Mutations at the interface between a minibinder and an antibiotic biosynthesis monooxygenase

The target was a bacterial antibiotic biosynthesis monooxygenase, with the sequence: MHTAFIRIKVRTDSAESVAAAMRALVAPTLAEQGCHVYSFYRDLDDPSLFLCFEQWASRADLDTHGSTAHVQAFLRAFGPVIERWESNHATTLTNEYDSCNEP

The starting design was a helical minibinder of 92 residues: SGAESEAEREAVKAFRSEPVIEAIRAILEAAKEDNKGNPEILKLYEDAEKEFEEFVKELAEISEEDIEAAIEAVKEFEKKQDEATEKIRAAR

In silico complex, binder last:
Amino acid sequence: MHTAFIRIKVRTDSAESVAAAMRALVAPTLAEQGCHVYSFYRDLDDPSLFLCFEQWASRADLDTHGSTAHVQAFLRAFGPVIERWESNHATTLTNEYDSCNEP
Amino acid sequence: SGAESEAEREAVKAFRSEPVIEAIRAILEAAKEDNKGNPEILKLYEDAEKEFEEFVKELAEISEEDIEAAIEAVKEFEKKQDEATEKIRAAR
């Protein structure tokens, strides 16, 4: 199980446009090979800051996600308004999400 | 009142804007292309595309002065979008 926390800050005047398009990414991403969790959140203090929590069966599945046509369509439309993109790759501290992989 | 949040009014504006509509169309078209080898999933995206286009038409027919109706239409579409997401999750 490979976990990623993503922070995406966009131009303030584009925040609602990006939010609408991010909702459209959820279902296509959930249909990808190895996707277990794909959730978007909005920061409570900065409405132009978006958070994503992702879990994938493998790092390779996450890397393939970045190359999908639906992610690329989003980036073509909104890449120019993204001011910051930060990714943290992690493993769980608890076995809650990894327990099904215990021998 | 429907003045719950500025975010809800801005979401209505987003779904009325041509650049956002076209971006969502492109995402849905890309999702269909990415899943053309899986007929069950492909059909779910074809259904989602139809729901989106019906929503765009419905929203365009709501008077700009009737903000509460427009906000409600967005909420109903987002509910259908969540249901479509669950169908895709279940089909995996």

The site was mostly helical and rich in alanine. Target residues A20, A24, L25, A27, P28 and A31 formed a nonpolar surface, joined by A69, H70, F74 and F78 from a later stretch of the chain, while the target's E16 and R23 supplied charges. The binder laid its second helix across this surface and added contacts from its first, third and fourth. All structures and effects on binding described here were computed rather than measured.

The first mutant combined E10L and E78D. In the starting binder, E10 rested against target E16, and E78 met target R23, hydrogen bonding to it through the backbone. Judged against this parent sequence, the mutant's predicted hold on the target was looser. L10 still touched target E16, while D78 exchanged the hydrogen bond for a salt bridge, and contacts shifted at the binder's C terminus. The loss could not be assigned to either mutation.

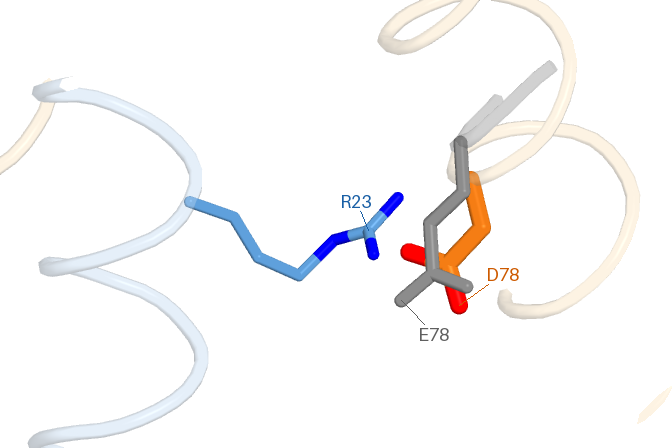
E78D beside target R23, with the old side chain in gray, the new one in orange and the target in blue. These views use one predicted model apiece and draw its polar contacts as dashes; the discussion ignores those that don't recur across predictions.

A23I enlarged a residue of the binder's second helix that lay against target F78. Predicted affinity fell below that of the parent sequence. The isoleucine reached target A73 and A77 as well as F78, but binder I27 lost its contact with target F74. The branched side chain may have gained its new partners at the expense of packing one turn along the helix.

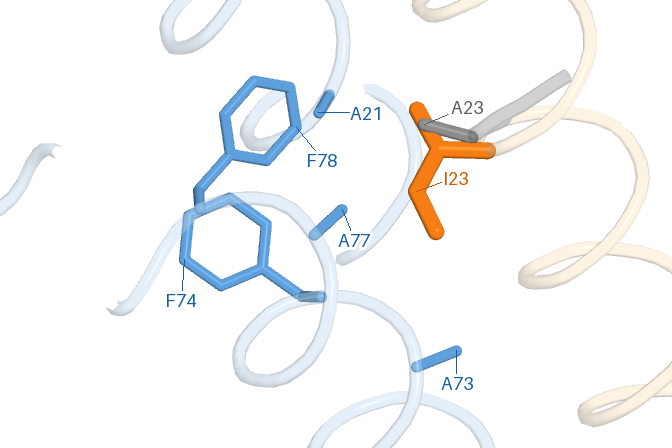
A23I with target A73, F74, A77 and F78.

E10T was paired with I27W. Binder E10 had touched target E16, and I27, in the second helix, had sat among target A24, L25 and F74. The calculations indicated that the pair strongly disfavored complex formation. The mutant could not be placed reliably on the target. An indole ring may have been too large for the space around position 27, although E10T could also have contributed.

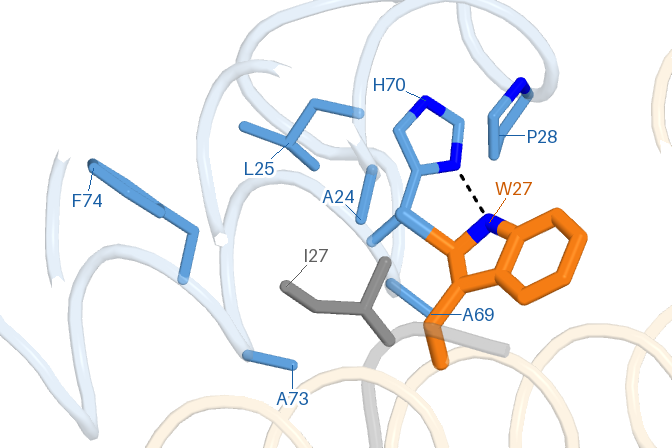
I27W with target A24, L25, H70 and F74.

I24V shortened a second-helix side chain that covered target A20 and A24, and the accompanying E78P replaced a fourth-helix partner of target R23. Together they greatly weakened predicted affinity, and no dependable bound arrangement emerged. Valine offers less nonpolar surface than isoleucine, and proline lacks the amide hydrogen that a helix normally uses, so either could have been responsible.

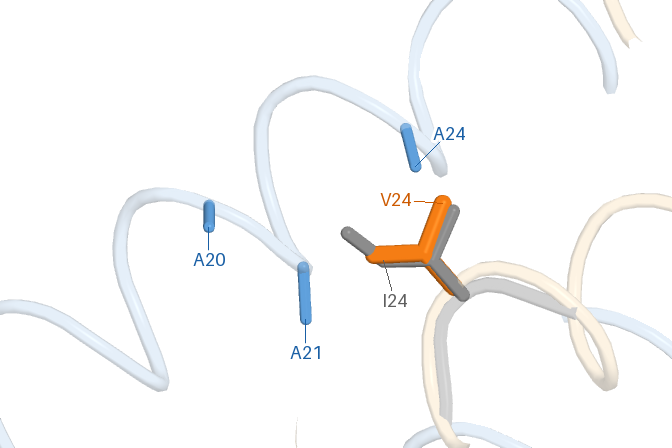
I24V with target A20, A21 and A24.

I27V and D34N both fell in the binder's second helix. I27 had contacted target A24, L25 and F74, while D34 had hydrogen bonded to the backbone of target A69 and H70 and to the histidine side chain. The modelled hold was far looser than that of the parent sequence. With the mutant's position uncertain, this comparison could not separate the loss of a methyl group from the loss of a charge.

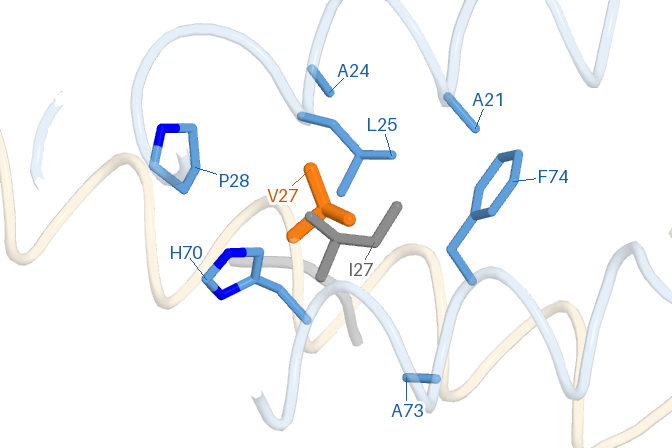
I27V with target A24, L25, H70 and F74.

A30Y and D34I altered neighboring turns of the second helix, where both original residues faced target A69 and H70. Predicted affinity dropped sharply, and the calculations gave no trustworthy complex. Tyrosine may have crowded a close approach between the proteins, and the isoleucine side chain could not have made the aspartate's hydrogen bonds.

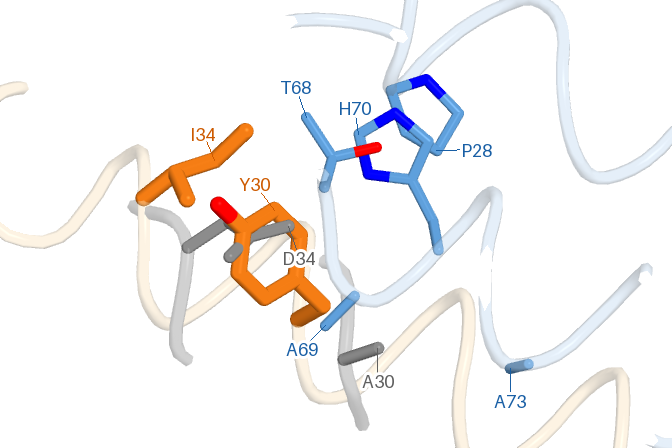
A30Y and D34I with target T68, A69, H70 and A73.

Q81E was combined with R92I. Binder Q81, in the fourth helix, had hydrogen bonded to target R23, and the terminal R92 to the backbone of target A31 and E32. The calculations indicated that this pair favored complex formation, and the mutant became the parent sequence. E81 formed a salt bridge with target R23, and I92 lay against target L30 and A31. Elsewhere, binder A14 gained contact with target S17, while binder D34 lost some of its hydrogen bonding. An added carboxylate beside the arginine was a plausible source of the gain, though the new nonpolar contact was also a candidate.

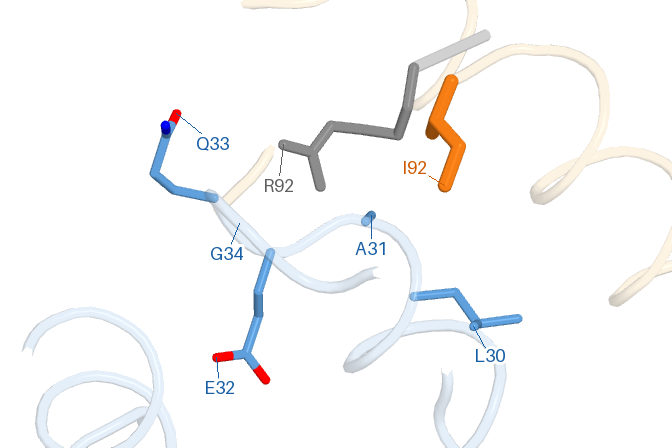
R92I with target L30, A31 and E32.

I88F placed an aromatic ring in the fourth helix, where isoleucine had only grazed target A27 and A31. The mutation weakened predicted affinity. F88 settled against target A27, but binder T85 lost its contact with that same alanine, suggesting that the ring displaced a useful neighbor.

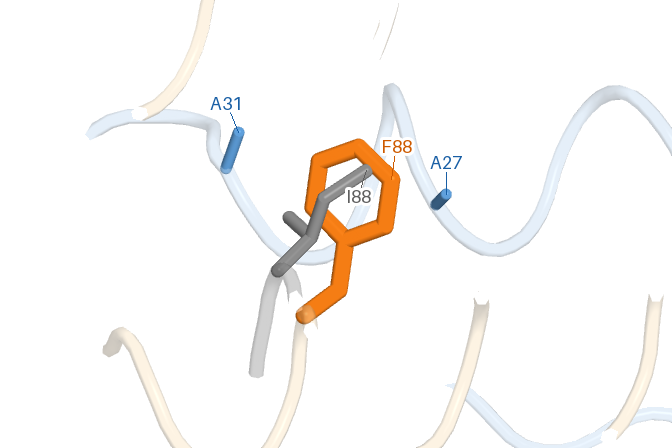
I88F with target A27 and A31.

I27V was then made alone, trimming the binder side chain that met target A24, L25 and F74. Relative to the parent sequence, the predicted hold was much looser. Valine kept target A24 and L25 but touched H70 in place of F74, and binder A14 parted from target E16. The size of the effect suggested that this position had to be closely filled, and that I27V could have sufficed for the earlier loss with D34N.

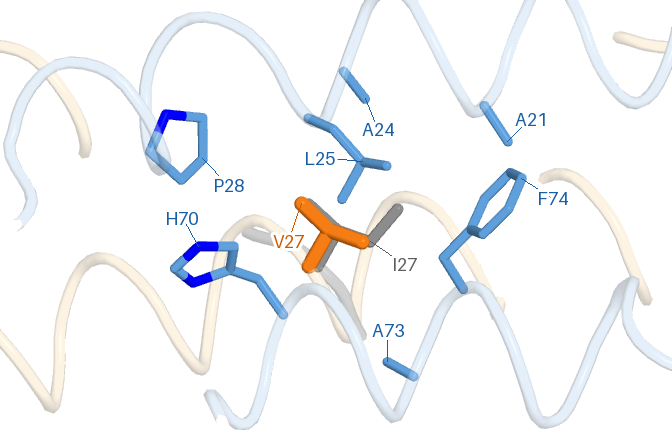
I27V among target A24, L25, P28, H70 and F74.

A7Q and F15K changed the binder's first helix, where A7 had skimmed target E16 and F15 had rested on target A20. Predicted affinity improved, and both mutations passed into the parent sequence. Q7 made only glancing contact with target E16, R42 and P47, while K15 kept the contact with target A20. These contacts did not explain the gain, and neither mutation was tested alone.

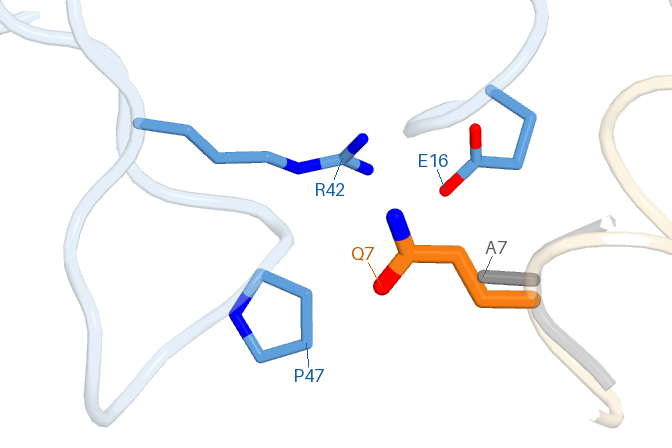
A7Q with target E16, R42 and P47.

Another mutant joined I27V to E78D. Binder I27 lay against target A24, L25 and F74, and E78 by now made a salt bridge as well as its backbone hydrogen bond to target R23. Complex formation was computed to be strongly disfavored. D78 preserved these interactions, whereas V27 no longer reached target F74. Given its behavior alone, the valine was the likelier cause.

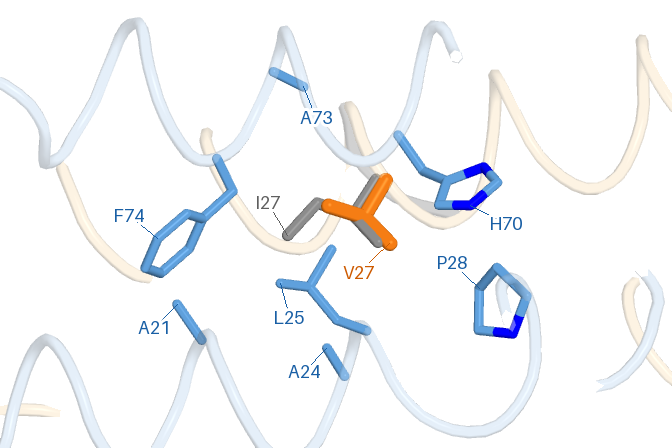
I27V with target A21, A24, L25 and F74.

I27N put a polar amide in place of the isoleucine that touched target A24, L25 and F74. This severely weakened predicted affinity and left the binder without a well-defined position on the target. Burying an amide carries a desolvation cost, which these nonpolar neighbors probably could not repay.

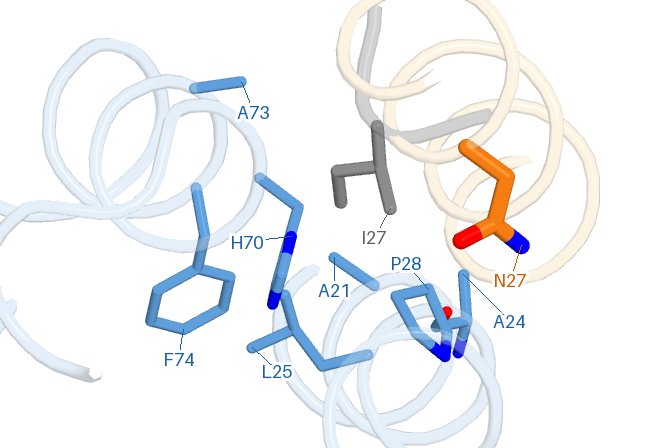
I27N, drawn in the parent's pose, with target A24, L25, H70 and F74.

A14K and K15E changed adjacent residues of the first helix, the alanine having touched target E16 and S17 and the lysine target A20. The mutant's computed hold was far looser than the parent's. K14 hydrogen bonded to the backbone of target D13 and kept target E16 but lost S17. E15 scarcely reached target A20, and binder E78 lost its salt bridge to target R23. Added bulk at position 14, the charge reversal at 15, or both may have unsettled this side of the interface.

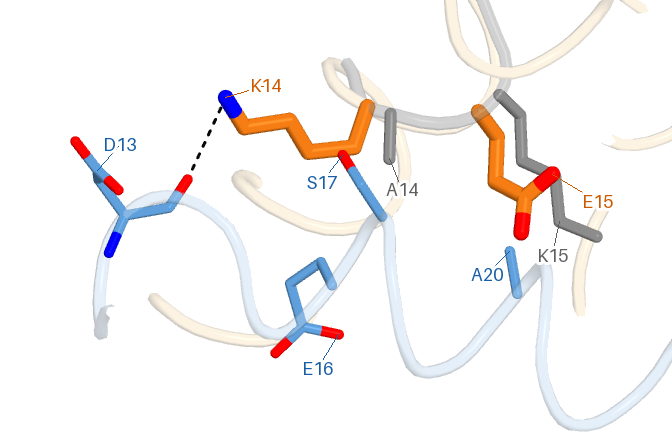
A14K and K15E with target D13, E16, S17 and A20.

I92R restored the binder's original terminal residue, removing an isoleucine that lay on target L30 and A31. Predicted affinity was essentially retained, and the parent sequence kept I92. The arginine touched target L30 and hydrogen bonded to the backbone of target L30 and C35. Since either residue served, the earlier gain from Q81E and R92I probably came mainly from Q81E.

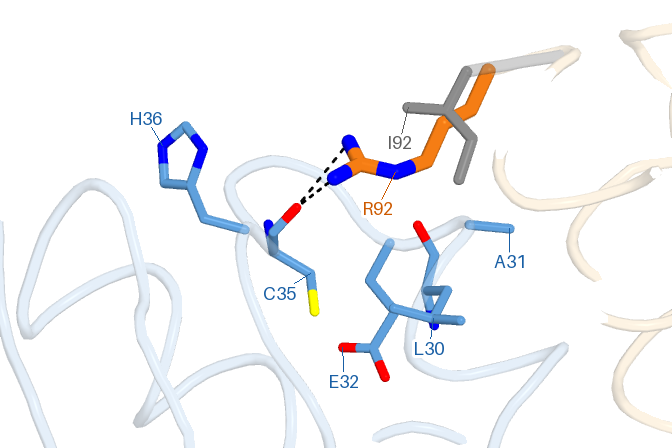
I92R with target L30, A31, E32 and C35.

I27Q was paired with T85Y. Binder I27 had contacted target A24, L25 and F74, and T85, in the fourth helix, target A27. According to the calculations, the pair heavily disfavored complex formation, and no reliable placement was found. A polar amide at position 27 probably carried the same penalty as in I27N, although the bulky tyrosine may have added to it.

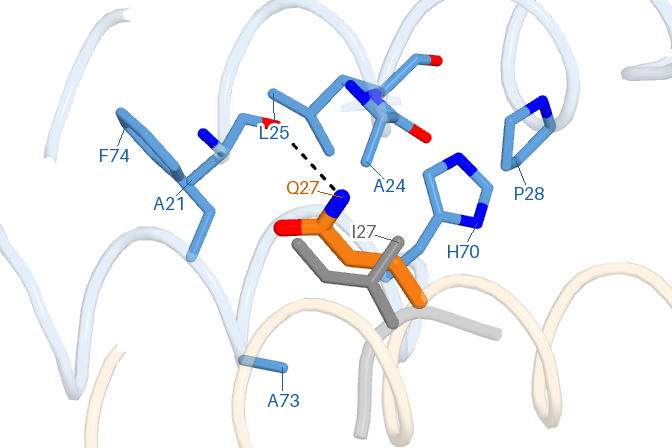
I27Q with target A24, L25, H70 and F74.

Y45F removed the hydroxyl from a third-helix tyrosine that lay over target A27 and P28 and hydrogen bonded to the backbone of that alanine. The mutation improved predicted affinity and was carried into the parent sequence. F45 kept the nonpolar contacts and extended them to target A31. The hydrogen bond may not have repaid the cost of taking the hydroxyl out of water, and the plain ring could apparently sit more snugly.

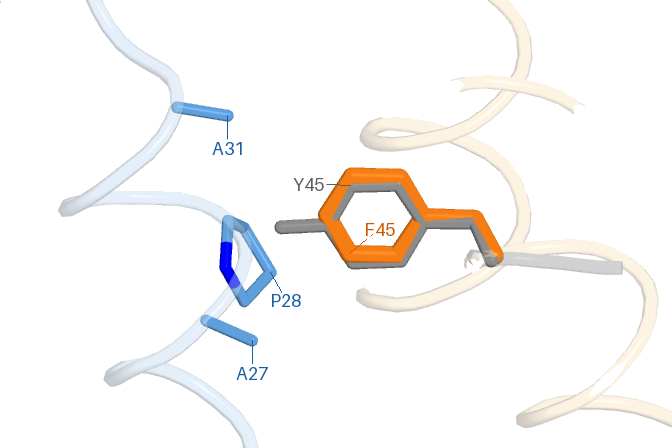
Y45F with target A27, P28 and A31.

I27M replaced a branched side chain, which in this parent touched target A24 and L25, with a longer, flexible one. The predicted hold was neither appreciably firmer nor looser, and I27 stayed. Methionine additionally reached target A21, H70 and F74, while contact with target F78 passed from binder A23 to V20. A nonpolar residue of similar volume thus seemed acceptable, its wider contacts perhaps offset by the cost of ordering a flexible chain.

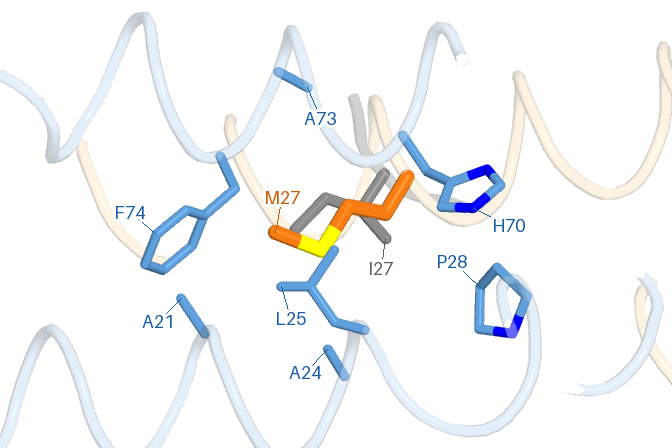
I27M with target A21, A24, L25, H70 and F74.

A11K introduced a positive charge in the first helix, where alanine had just brushed target E16. Computed affinity remained near that of the parent sequence, and the mutation was not kept. The lysine likewise made only marginal contact with target E16 and formed no salt bridge, so the nearness of an opposite charge was apparently not enough.

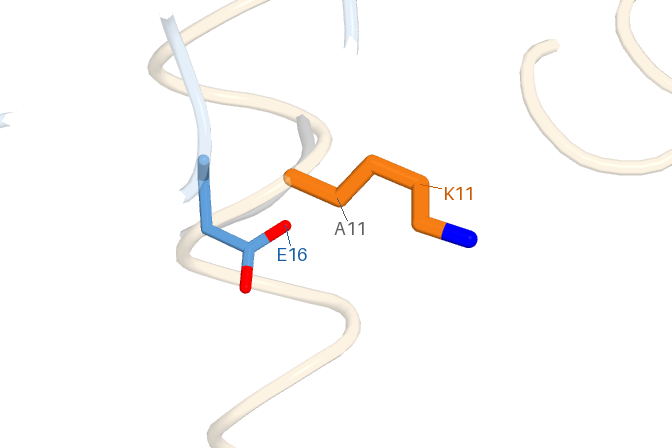
A11K with target E16.

A23S and F45N made two nonpolar binder positions polar. A23 had touched target F78, and F45 had covered target A27, P28 and A31. The calculations indicated that the pair strongly disfavored complex formation. S23 still met target F78, but N45 made no lasting contact with the target. Binder I27 gained target A21, and binder D34 regained hydrogen bonds to the backbone of target A69 and H70, without making up the difference. Loss of the ring was the likelier cause, although the serine was not tested separately.

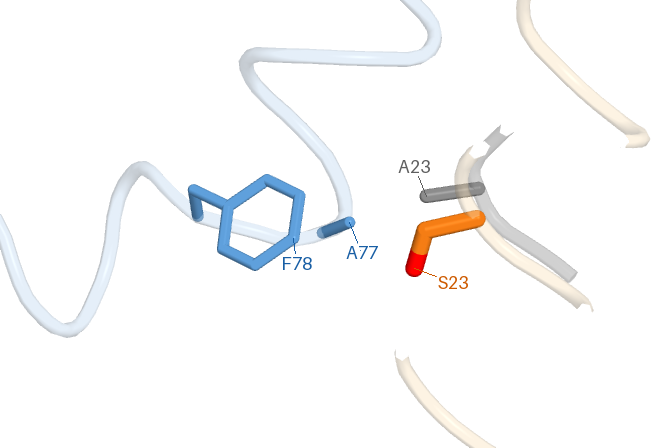
A23S with target A77 and F78.

The best design carried A7Q, F15K, Y45F, Q81E and R92I. Its interface was modelled with confidence, and it was predicted to bind far better than the starting design. Its sequence was: SGAESEQEREAVKAKRSEPVIEAIRAILEAAKEDNKGNPEILKLFEDAEKEFEEFVKELAEISEEDIEAAIEAVKEFEKKEDEATEKIRAAI

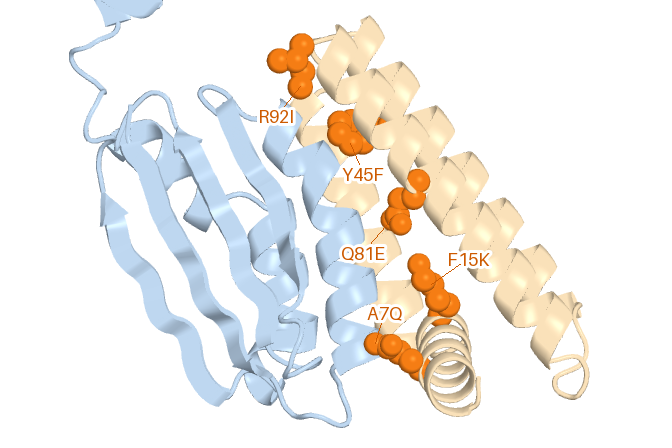
The whole final complex, with the target in pale blue, the binder in pale orange and the side chains that differ from the start as orange spheres.

The predictions favored a closely fitted nonpolar center on the binder's second helix. Position 27, over target A24 and L25, needed a medium-sized hydrophobic residue, isoleucine or methionine. Valine and asparagine were each very costly there, as were double mutants containing tryptophan or glutamine. Alanine was preferred to isoleucine at binder position 23, against target F78. The best design also kept its own A14, I24 and A30, although these were changed only in pairs. At binder position 45, phenylalanine suited target A27, P28 and A31 better than tyrosine, even at the price of a hydrogen bond.

Beside this center, the predictions favored acidic side chains around target R23, supplied by binder E78, E81 and D82. The binder's Q7 and K15 were favored as a pair, while its positions 11 and 92 tolerated either a nonpolar or a basic residue. The changes to avoid, as modelled, were short or polar side chains at binder position 27, added bulk at 23 or 88, and probably loss of the ring at 45 or a proline within the fourth helix.